# Replacements in a nanobody designed against HisA1

The target was 1-(5-phosphoribosyl)-5-[(5-phosphoribosylamino)methylideneamino] imidazole-4-carboxamide isomerase 1 (HisA1) from Ruegeria sp.

Target sequence: MMIYPTMELLDGRCVTLDKGNLDAPMIWHVDPVETAKGFAEAGAEWMHLTDFNALQGDSSNQDLVEELIRTAGLPIQLGGGIRSREQAEFWIEKGVGRVVIGTMAAYDPAAVAELAKYYPDQVVLAVDVWQGQVMTEGWRKSGAWTPEAFVKAFGNAPFAGILVTDIDSDMSDLDAQLGLISGLAEQAHSPVIASGVVRSKDDISRLKYLPNISGALVGRALFNKTITLEEAMETAQPNPEPVAEFL

Starting nanobody (VHH), numbered sequentially along the chain: EVQLVESGGGLVQPGGSLTLSCAASGFTVSSNYLAWYRQAPGKKRELVAGITKGGSTTLRDSVRGRFTISRDNAKNSVYLQMNSLRAEDTAVYYCVTYTNEGSRTFDYWGQGTLVTVSS

Predicted complex (target, then binder):
């Protein structure tokens, strides 16, 4: 299972939001560029980056995001405010590894499915869930979709991944959160990436046992030092498979 | 003690220039994120420009190409160079930094400096 060290930006700062609340972010006293380089030095294969200014239609972080793409030393999957093909193509041209698309996919599934076909391995579907509903517009609007219906609407579209985010970061009902993610992974035709469910190594171990979970985002737990990135990646390693003689 | 003191505000004609300064004490500017925020009458405070610990910058779209944030480690100061000023740039400008204590963020704001862009 792949670990995605996760960085969230607001006004040029690394932040963590409680249940998506932009009014009271936890601001981490770290440098974004040094932090991303640290992810690469630790051996991470990908990082996830969310631009909360862009999610609100504010491009104040654009230069910083471009610098991260050029200098972090690992591929970036980028989310926040990507609402058109033109915006997706802008970031792909800048060298981002993948674009993460949620709101546009909820409003125009056919356009996003076509985008995934045109840019193989470069489009991630975002499925942001609050109380059984797909959220849009920066988690401010409940959409017309259940998570299951939303994933089904894309059929066999060749997403690089399906990123399932549990917006409610309260882990008191972990079994329900894992049930949702596992259920979506069963019907998905693309790899599923879990978000919003990792607070400790134990959560990584539980996700590793779920079929069809290809990766997990780890954000808050890295910044509050509950777990190191090296520990997360070691815990996520699959057991060695014996080499079969017919192989 | 963390303190931030802004200076350089004043009255300027449209198209003119000003340089705002923020003198920092109680920390080094190279070890912290610093930003300029502004607040016009009846408006929310908004980010104008930020500079990260590592020297990377952010800029509000409406000031891109007109404003530049910089720092001088020897003077322990941060600057906002404002060119091609417009009436909508009229605001109180604040210098801001942040620290952590455990899981809590603490912000420190200067008293602000008034910029008025008027004929």
């Amino acid at each position: 299972m792949m670990i995605y060290p996760t960085m969230e930006l607001l006004d040029g700062r690394c932040v963590t939001l409680d249940k998506g609340n932009l009014d009271a972010p936890m601001i981490w006293h770290v440098d974004p560029v040094e932090t991303a380089k640290g992810f690469a030095e630790a051996g991470a294969e990908w990082m996830h980056l969310t631009d909360f200014n862009a999610l609100q239609g504010d491009s104040s972080n654009q230069d910083l995001v471009e610098e991260l793409i050029r200098t972090a030393g690992l591929p970036i999957q980028l989310g926040g405010g990507i609402r058109s093909r033109e915006q997706a193509e802008f970031w792909i041209e800048k060298g981002v590894g993948r674009v993460v698309i949620g709101t546009m996919a909820a409003y125009d599934p056919a356009a996003v499915a076509e985008l995934a076909k045109y840019y193989p391995d470069q489009v991630v579907l975002a499925v942001d869930v609050w109380q059984g509903q797909v959220m849009t517009e920066g988690w401010r609007k409940s959409g017309a979709w259940t998570p299951e219906a939303f994933v089904k609407a894309f059929g066999n579209a060749p997403f690089a991944g399906i990123l399932v985010t549990d917006i409610d970061s309260d882990m008191s009902d972990l079994d329900a959160q894992l049930g949702l993610i596992s259920g979506l992974a069963e019907q998905a035709h693309s790899p599923v990436i879990a978000s919003g469910v990792v607070r400790s190594k134990d959560d990584i171990s539980r996700l590793k046992y779920l079929p069809n979970i290809s990766g997990a985002l780890v954000g808050r737990a890295l910044f509050n030092k509950t777990i190191t990135l090296e520990e997360a990646m070691e815990t996520a390693q699959p057991n060695p498979e014996p080499v079969a003689e017919f192989l | 003690e963390v303190q931030l003191v802004e200076s350089g505000g004043g009255l300027v004609q449209p198209g003119g220039s000003l340089t705002l300064s923020c003198a920092a004490s109680g920390f080094t500017v190279s070890s912290n994120y610093l930003a300029w925020y502004r607040q016009a009458p009846g408006k929310k405070r908004e980010l104008v420009a930020g500079i990260t610990k590592g020297g990377s910058t952010t800029l509000r779209d409406s000031v891109r190409g007109r404003f530049t944030i910089s720092r001088d480690n020897a003077k322990n100061s941060v600057y906002l160079q404002m060119n091609s000023l417009r009436a909508e740039d009229t605001a109180v400008y604040y210098c801001v930094t942040y620290t952590n204590e455990g899981s809590r963020t603490f912000d420190y704001w200067g008293q602000g400096t008034l910029v008025t862009v008027s004929s």

The structures and binding effects described here were computed rather than measured, and are best read as plausible estimates.

## G54N

The first mutant placed asparagine at Gly54 in the binder's CDR2, whose backbone hydrogen-bonded to target Asp31. Predicted binding was much weaker, and the starting design remained the incumbent, the best design so far. The mutant could not be placed reliably on the target. Glycine may allow a backbone conformation or a close approach to Asp31 that asparagine hinders.

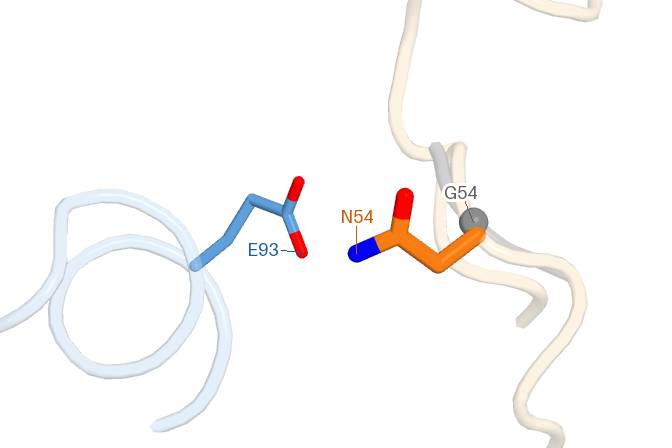
G54N near target Glu93, with the previous binder superimposed on the new pose (old residue gray, new side chain orange, target blue). These views use one predicted model apiece and draw its polar contacts as dashes; the description keeps to bonds found in a majority of the models.

## S56G

Binder Ser56, a CDR2 residue hydrogen-bonded to Glu67 on a target helix, was changed to glycine. Predicted affinity decreased sharply, and serine was retained. No dependable binding mode emerged, so the cause was uncertain, but loss of the hydroxyl and added loop flexibility could both have contributed.

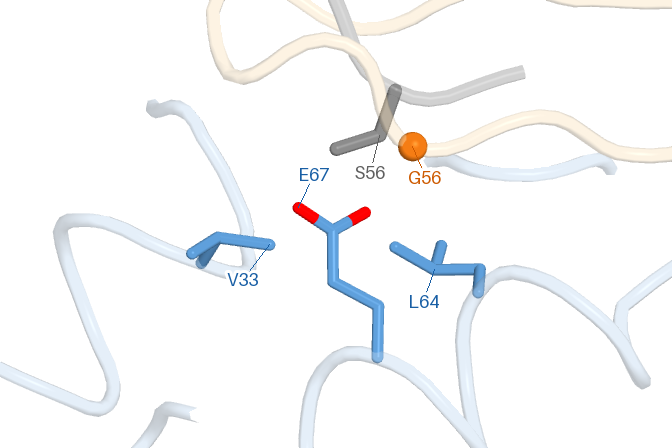
S56G beside target Val33, Leu64 and Glu67.

## N32V

In CDR1, valine replaced Asn32, which lay against target His29. The mutant was a poorer predicted binder and was set aside. Val32 still touched His29, but binder Asn100 no longer packed against that histidine, and new contacts elsewhere with target Gly12, Met26 and Val30 did not compensate. A polar side chain may suit the surroundings of His29 better than a branched hydrophobic one.

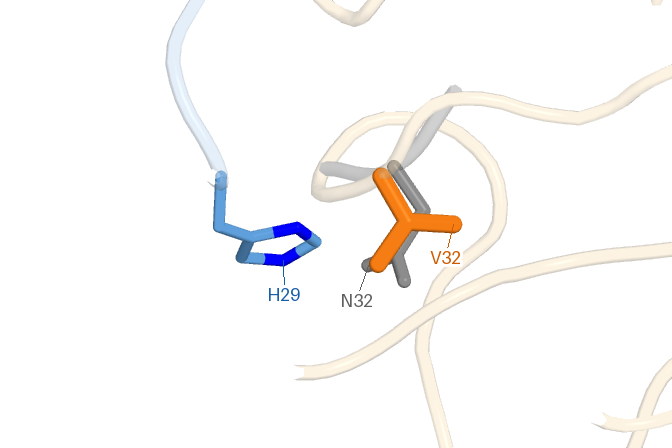
N32V beside target His29.

## K53Q

Lys53 in CDR2 rested against target Asp31 and was replaced by glutamine. Predicted affinity increased, making this mutant the incumbent. Gln53 kept the same packing, so the contacts offered no clear explanation. The lysine had formed no salt bridge with Asp31, and a neutral amide may have been easier to shield from water at the interface.

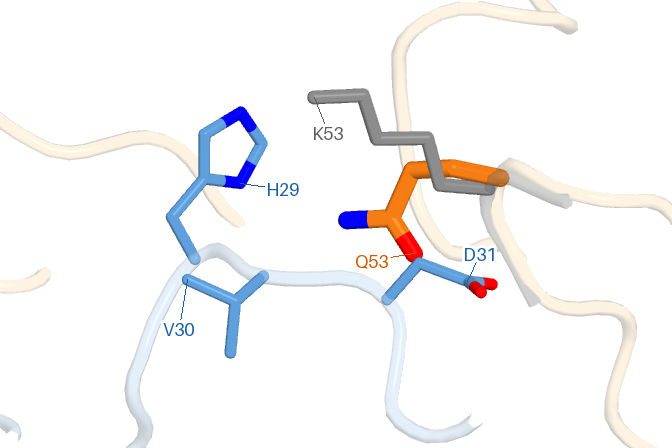
K53Q with target His29, Val30 and Asp31.

## Y98F

Phenylalanine was substituted for Tyr98 in CDR3, which hydrogen-bonded to target Arg13 and packed against both Arg13 and Ile27. Predicted binding was weaker than for the incumbent, so tyrosine stayed. The ring kept its packing but lost the bond to Arg13, suggesting that the hydroxyl mattered. Although new hydrogen bonds formed to target His29 and Asp31, binder Asn100 and Thr105 lost theirs to the backbone of His29 and Ile27, respectively.

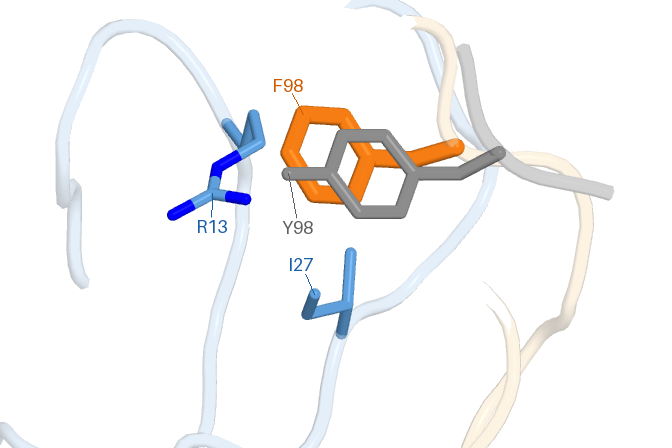
Y98F with target Arg13 and Ile27.

## R104M

Arg104 in CDR3, which had no persistent contact with the target, became methionine. Predicted affinity was essentially unchanged, and the incumbent stood. Met104 likewise found no steady partner. Elsewhere, binder Asn32 gained a hydrogen bond to target His29, while binder Asn100 lost its bond to that residue's backbone.

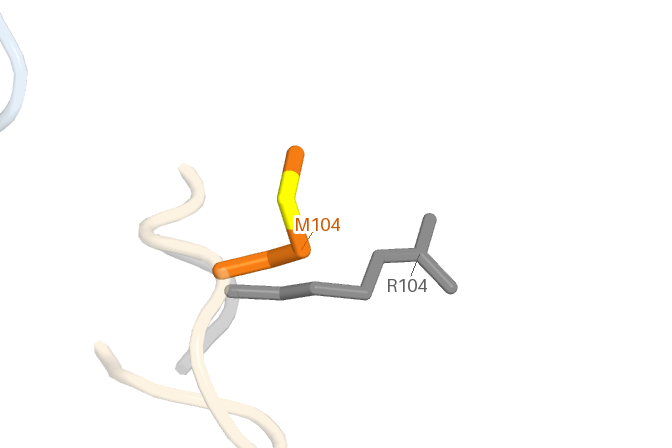
R104M, with no target residue near enough to be shown.

## R104N

The same unengaged binder residue, Arg104, was next changed to asparagine. This mutant was neither a better nor a poorer predicted binder and was not adopted. Asn104 only grazed target Met26, and a new salt bridge between binder Lys44 and target Asp23 brought no evident benefit.

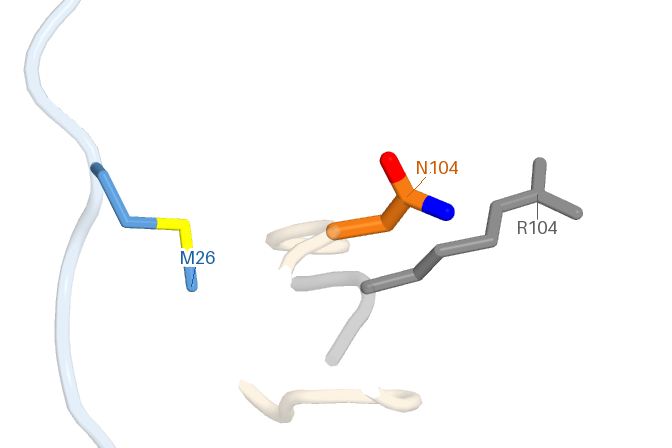
R104N near target Met26.

## R104K

Lysine was then substituted for binder Arg104, still without a steady target partner in the incumbent. Predicted binding was stronger, and K53Q/R104K became the incumbent. Lys104 brushed target Met26, and binder Asn32 gained a hydrogen bond to target His29. Each feature had appeared without benefit in an earlier mutant at this position, so neither alone explained the gain. An indirect effect on the CDR3 loop was possible.

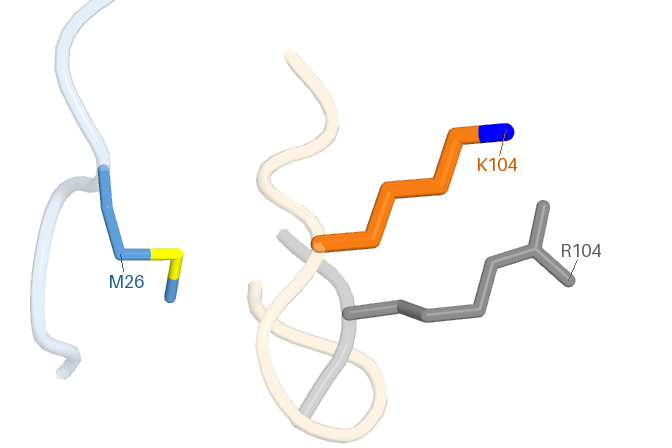
R104K near target Met26.

## S56K/S103Q

This mutant combined lysine at binder Ser56, the hydrogen-bond partner of target Glu67, with glutamine at CDR3 Ser103, which lightly touched target Met26, Trp28 and Asn224. Predicted affinity decreased, and neither replacement was kept. Lys56 packed against Glu67 and formed a salt bridge with it, Gln103 packed against Asn224, and binder Asp61 lost its packing with target Ser59. The salt bridge may not have repaid the cost of ordering a long side chain, although the effects of the two replacements could not be separated.

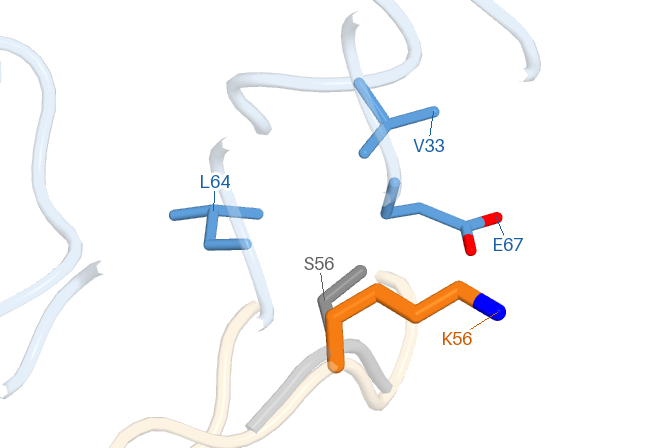
S56K beside target Val33, Leu64 and Glu67.

## Y33V/N100Y

Tyr33 in CDR1 became valine, and Asn100 in CDR3 became tyrosine. Tyr33 had hydrogen-bonded to the backbone of target Asp11 and packed against Gly12 and Arg13, while Asn100 had bonded to the backbone of target Ile27 and His29. The result was a far poorer predicted binder, and the incumbent was retained. No reliable complex was obtained. Removing one aromatic ring may have left a gap, and adding another may have crowded the target loop, but either change alone could have been responsible.

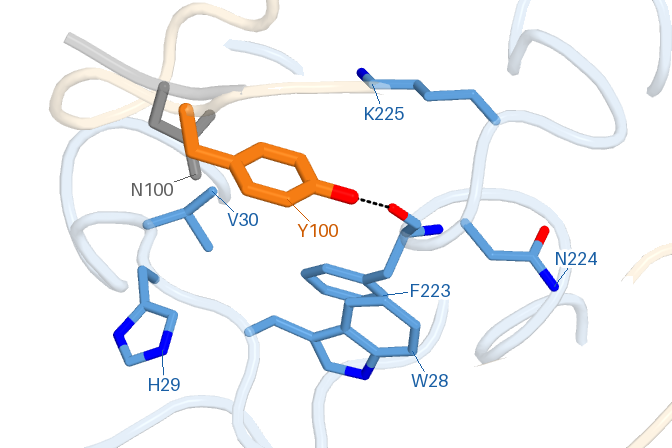
N100Y, with the previous binder superimposed on the new pose, near target Trp28 to Val30 and Phe223 to Lys225.

## S103D

Aspartate replaced binder Ser103, which had only glancing contact with target Met26, Trp28 and Asn224. Predicted binding stayed about the same, and the replacement was dropped. Asp103 formed a salt bridge with target Arg220. That gain may have been offset by lost hydrogen bonds from binder Asn32 to target His29 and from binder Asn100 to the target's Ile27 backbone.

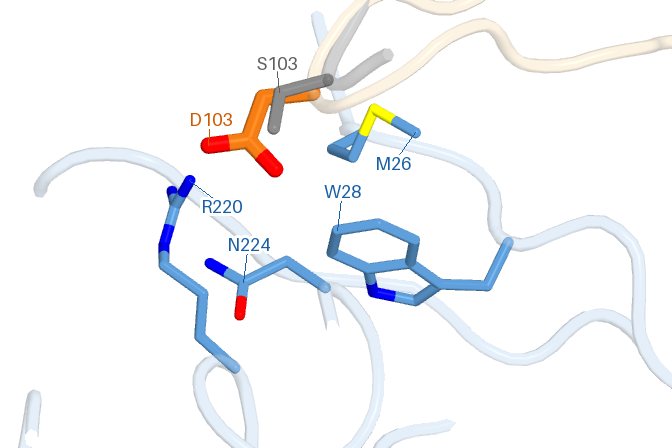
S103D with target Met26, Trp28, Arg220 and Asn224.

## N100Q/S103E

Two CDR3 residues were lengthened together. Asn100, bonded to the backbone of target Ile27 and His29, became glutamine, and Ser103, loosely touching target Met26, Trp28 and Asn224, became glutamate. Predicted affinity increased, and both replacements entered the incumbent.

Gln100 kept the backbone bond to His29, though not to Ile27, and packed against Met26, Trp28 and His29. Glu103 formed a salt bridge with target Arg220, hydrogen-bonded to Asn224 and packed against Trp28 and Asn224. Binder Asn32 lost its hydrogen bond to His29. The longer side chains plausibly fitted the target loop and neighboring helix more closely, but neither was tested alone, so the credit belonged to the pair.

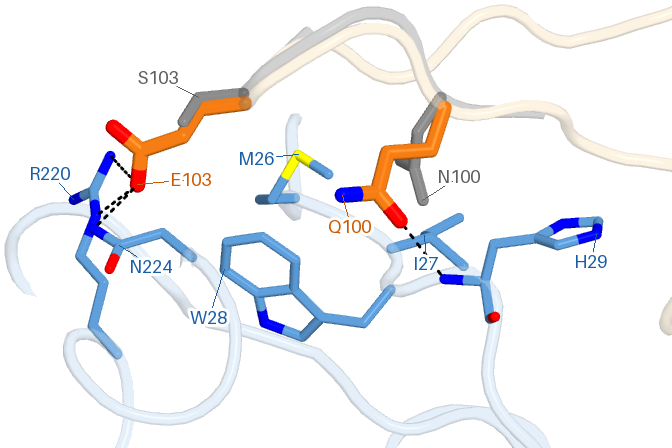
N100Q/S103E with target Met26 to His29, Arg220 and Asn224.

## G102V

Valine was introduced at CDR3 Gly102, which skimmed target Met26 and Trp28. There was no appreciable change in predicted affinity, and glycine was kept. Despite some shifts in contacts elsewhere, Val102 touched the same residues just as lightly, suggesting that its side chain found little surface to bury.

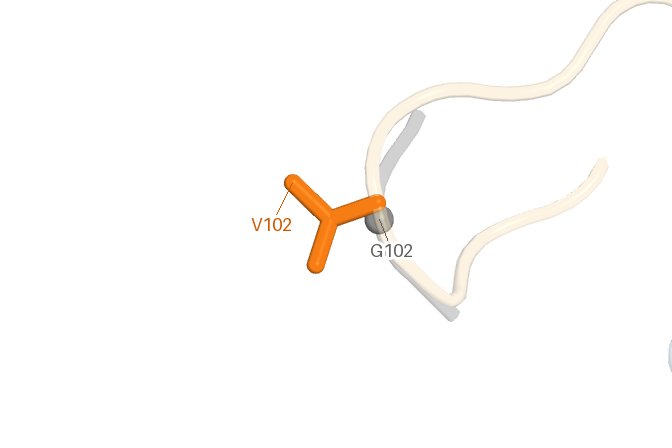
G102V, with no target residue close enough to be drawn.

## Y98Q

Binder Tyr98, hydrogen-bonded to target Arg13 and packed against Arg13 and Ile27, was changed to glutamine. Predicted binding weakened, leaving the incumbent in place. Gln98 touched only Ile27, and the binder's CDR1 lost contacts with target His29 and Gly12. Together with Y98F, this suggested that the position needed a hydroxyl held toward Arg13 by a rigid ring.

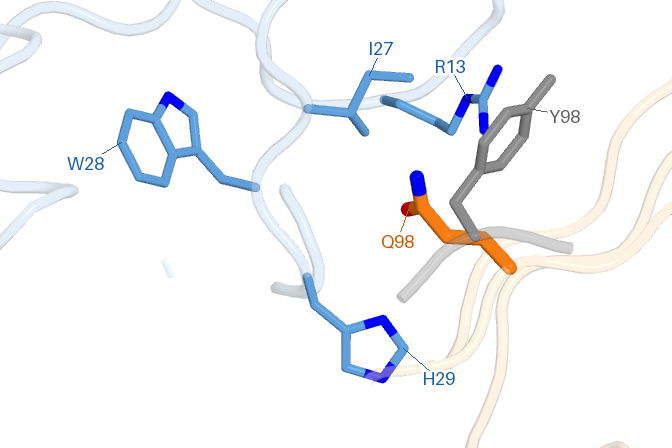
Y98Q with target Arg13, Ile27, Trp28 and His29.

## K53Q/N100Q/S103E/R104K

The best design of the series carried these four replacements. It had a confidently modelled interface and was a far better predicted binder than the starting nanobody.

Final sequence: EVQLVESGGGLVQPGGSLTLSCAASGFTVSSNYLAWYRQAPGKKRELVAGITQGGSTTLRDSVRGRFTISRDNAKNSVYLQMNSLRAEDTAVYYCVTYTQEGEKTFDYWGQGTLVTVSS

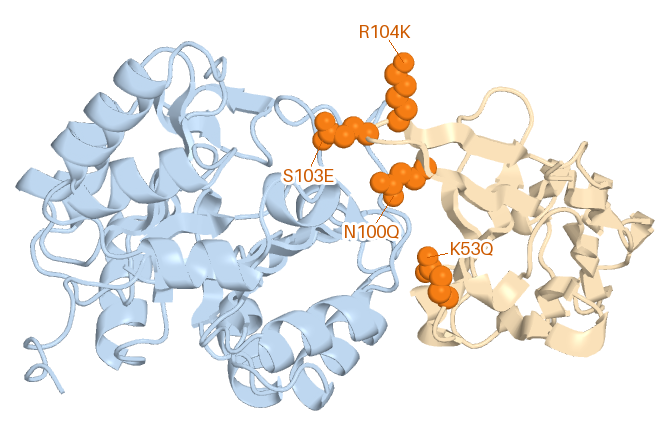
The final complex, with the target pale blue, the binder pale orange and the side chains that differ from the start as orange spheres.

## What the predictions favored

The predictions favored a largely polar interface built around the target loop from Met26 to Asp31. In the binder's CDR3, they preferred tyrosine at 98 against target Arg13 and Ile27, and glutamine at 100 together with glutamate at 103 to engage that loop, Arg220 and Asn224. Lysine was preferred at 104 for unclear reasons. In CDR2, they favored a neutral amide at 53, glycine at 54 beside target Asp31, and a small hydroxyl-bearing residue at 56 facing target Glu67. In CDR1, polar Asn32 suited target His29.

Binder Tyr33, Tyr37 and Leu47 covered the target's Asp11 region, while framework Asp61 and Arg64 met target Ser59 and Asp63, although none of these was varied alone.

The predictions argued against asparagine at binder position 54, valine at 32, removal of the hydroxyl at 56 or 98, and the pairs Y33V/N100Y and S56K/S103Q. A new salt bridge was not sufficient evidence of improvement, since such bridges accompanied stronger, unchanged and weaker predicted binding.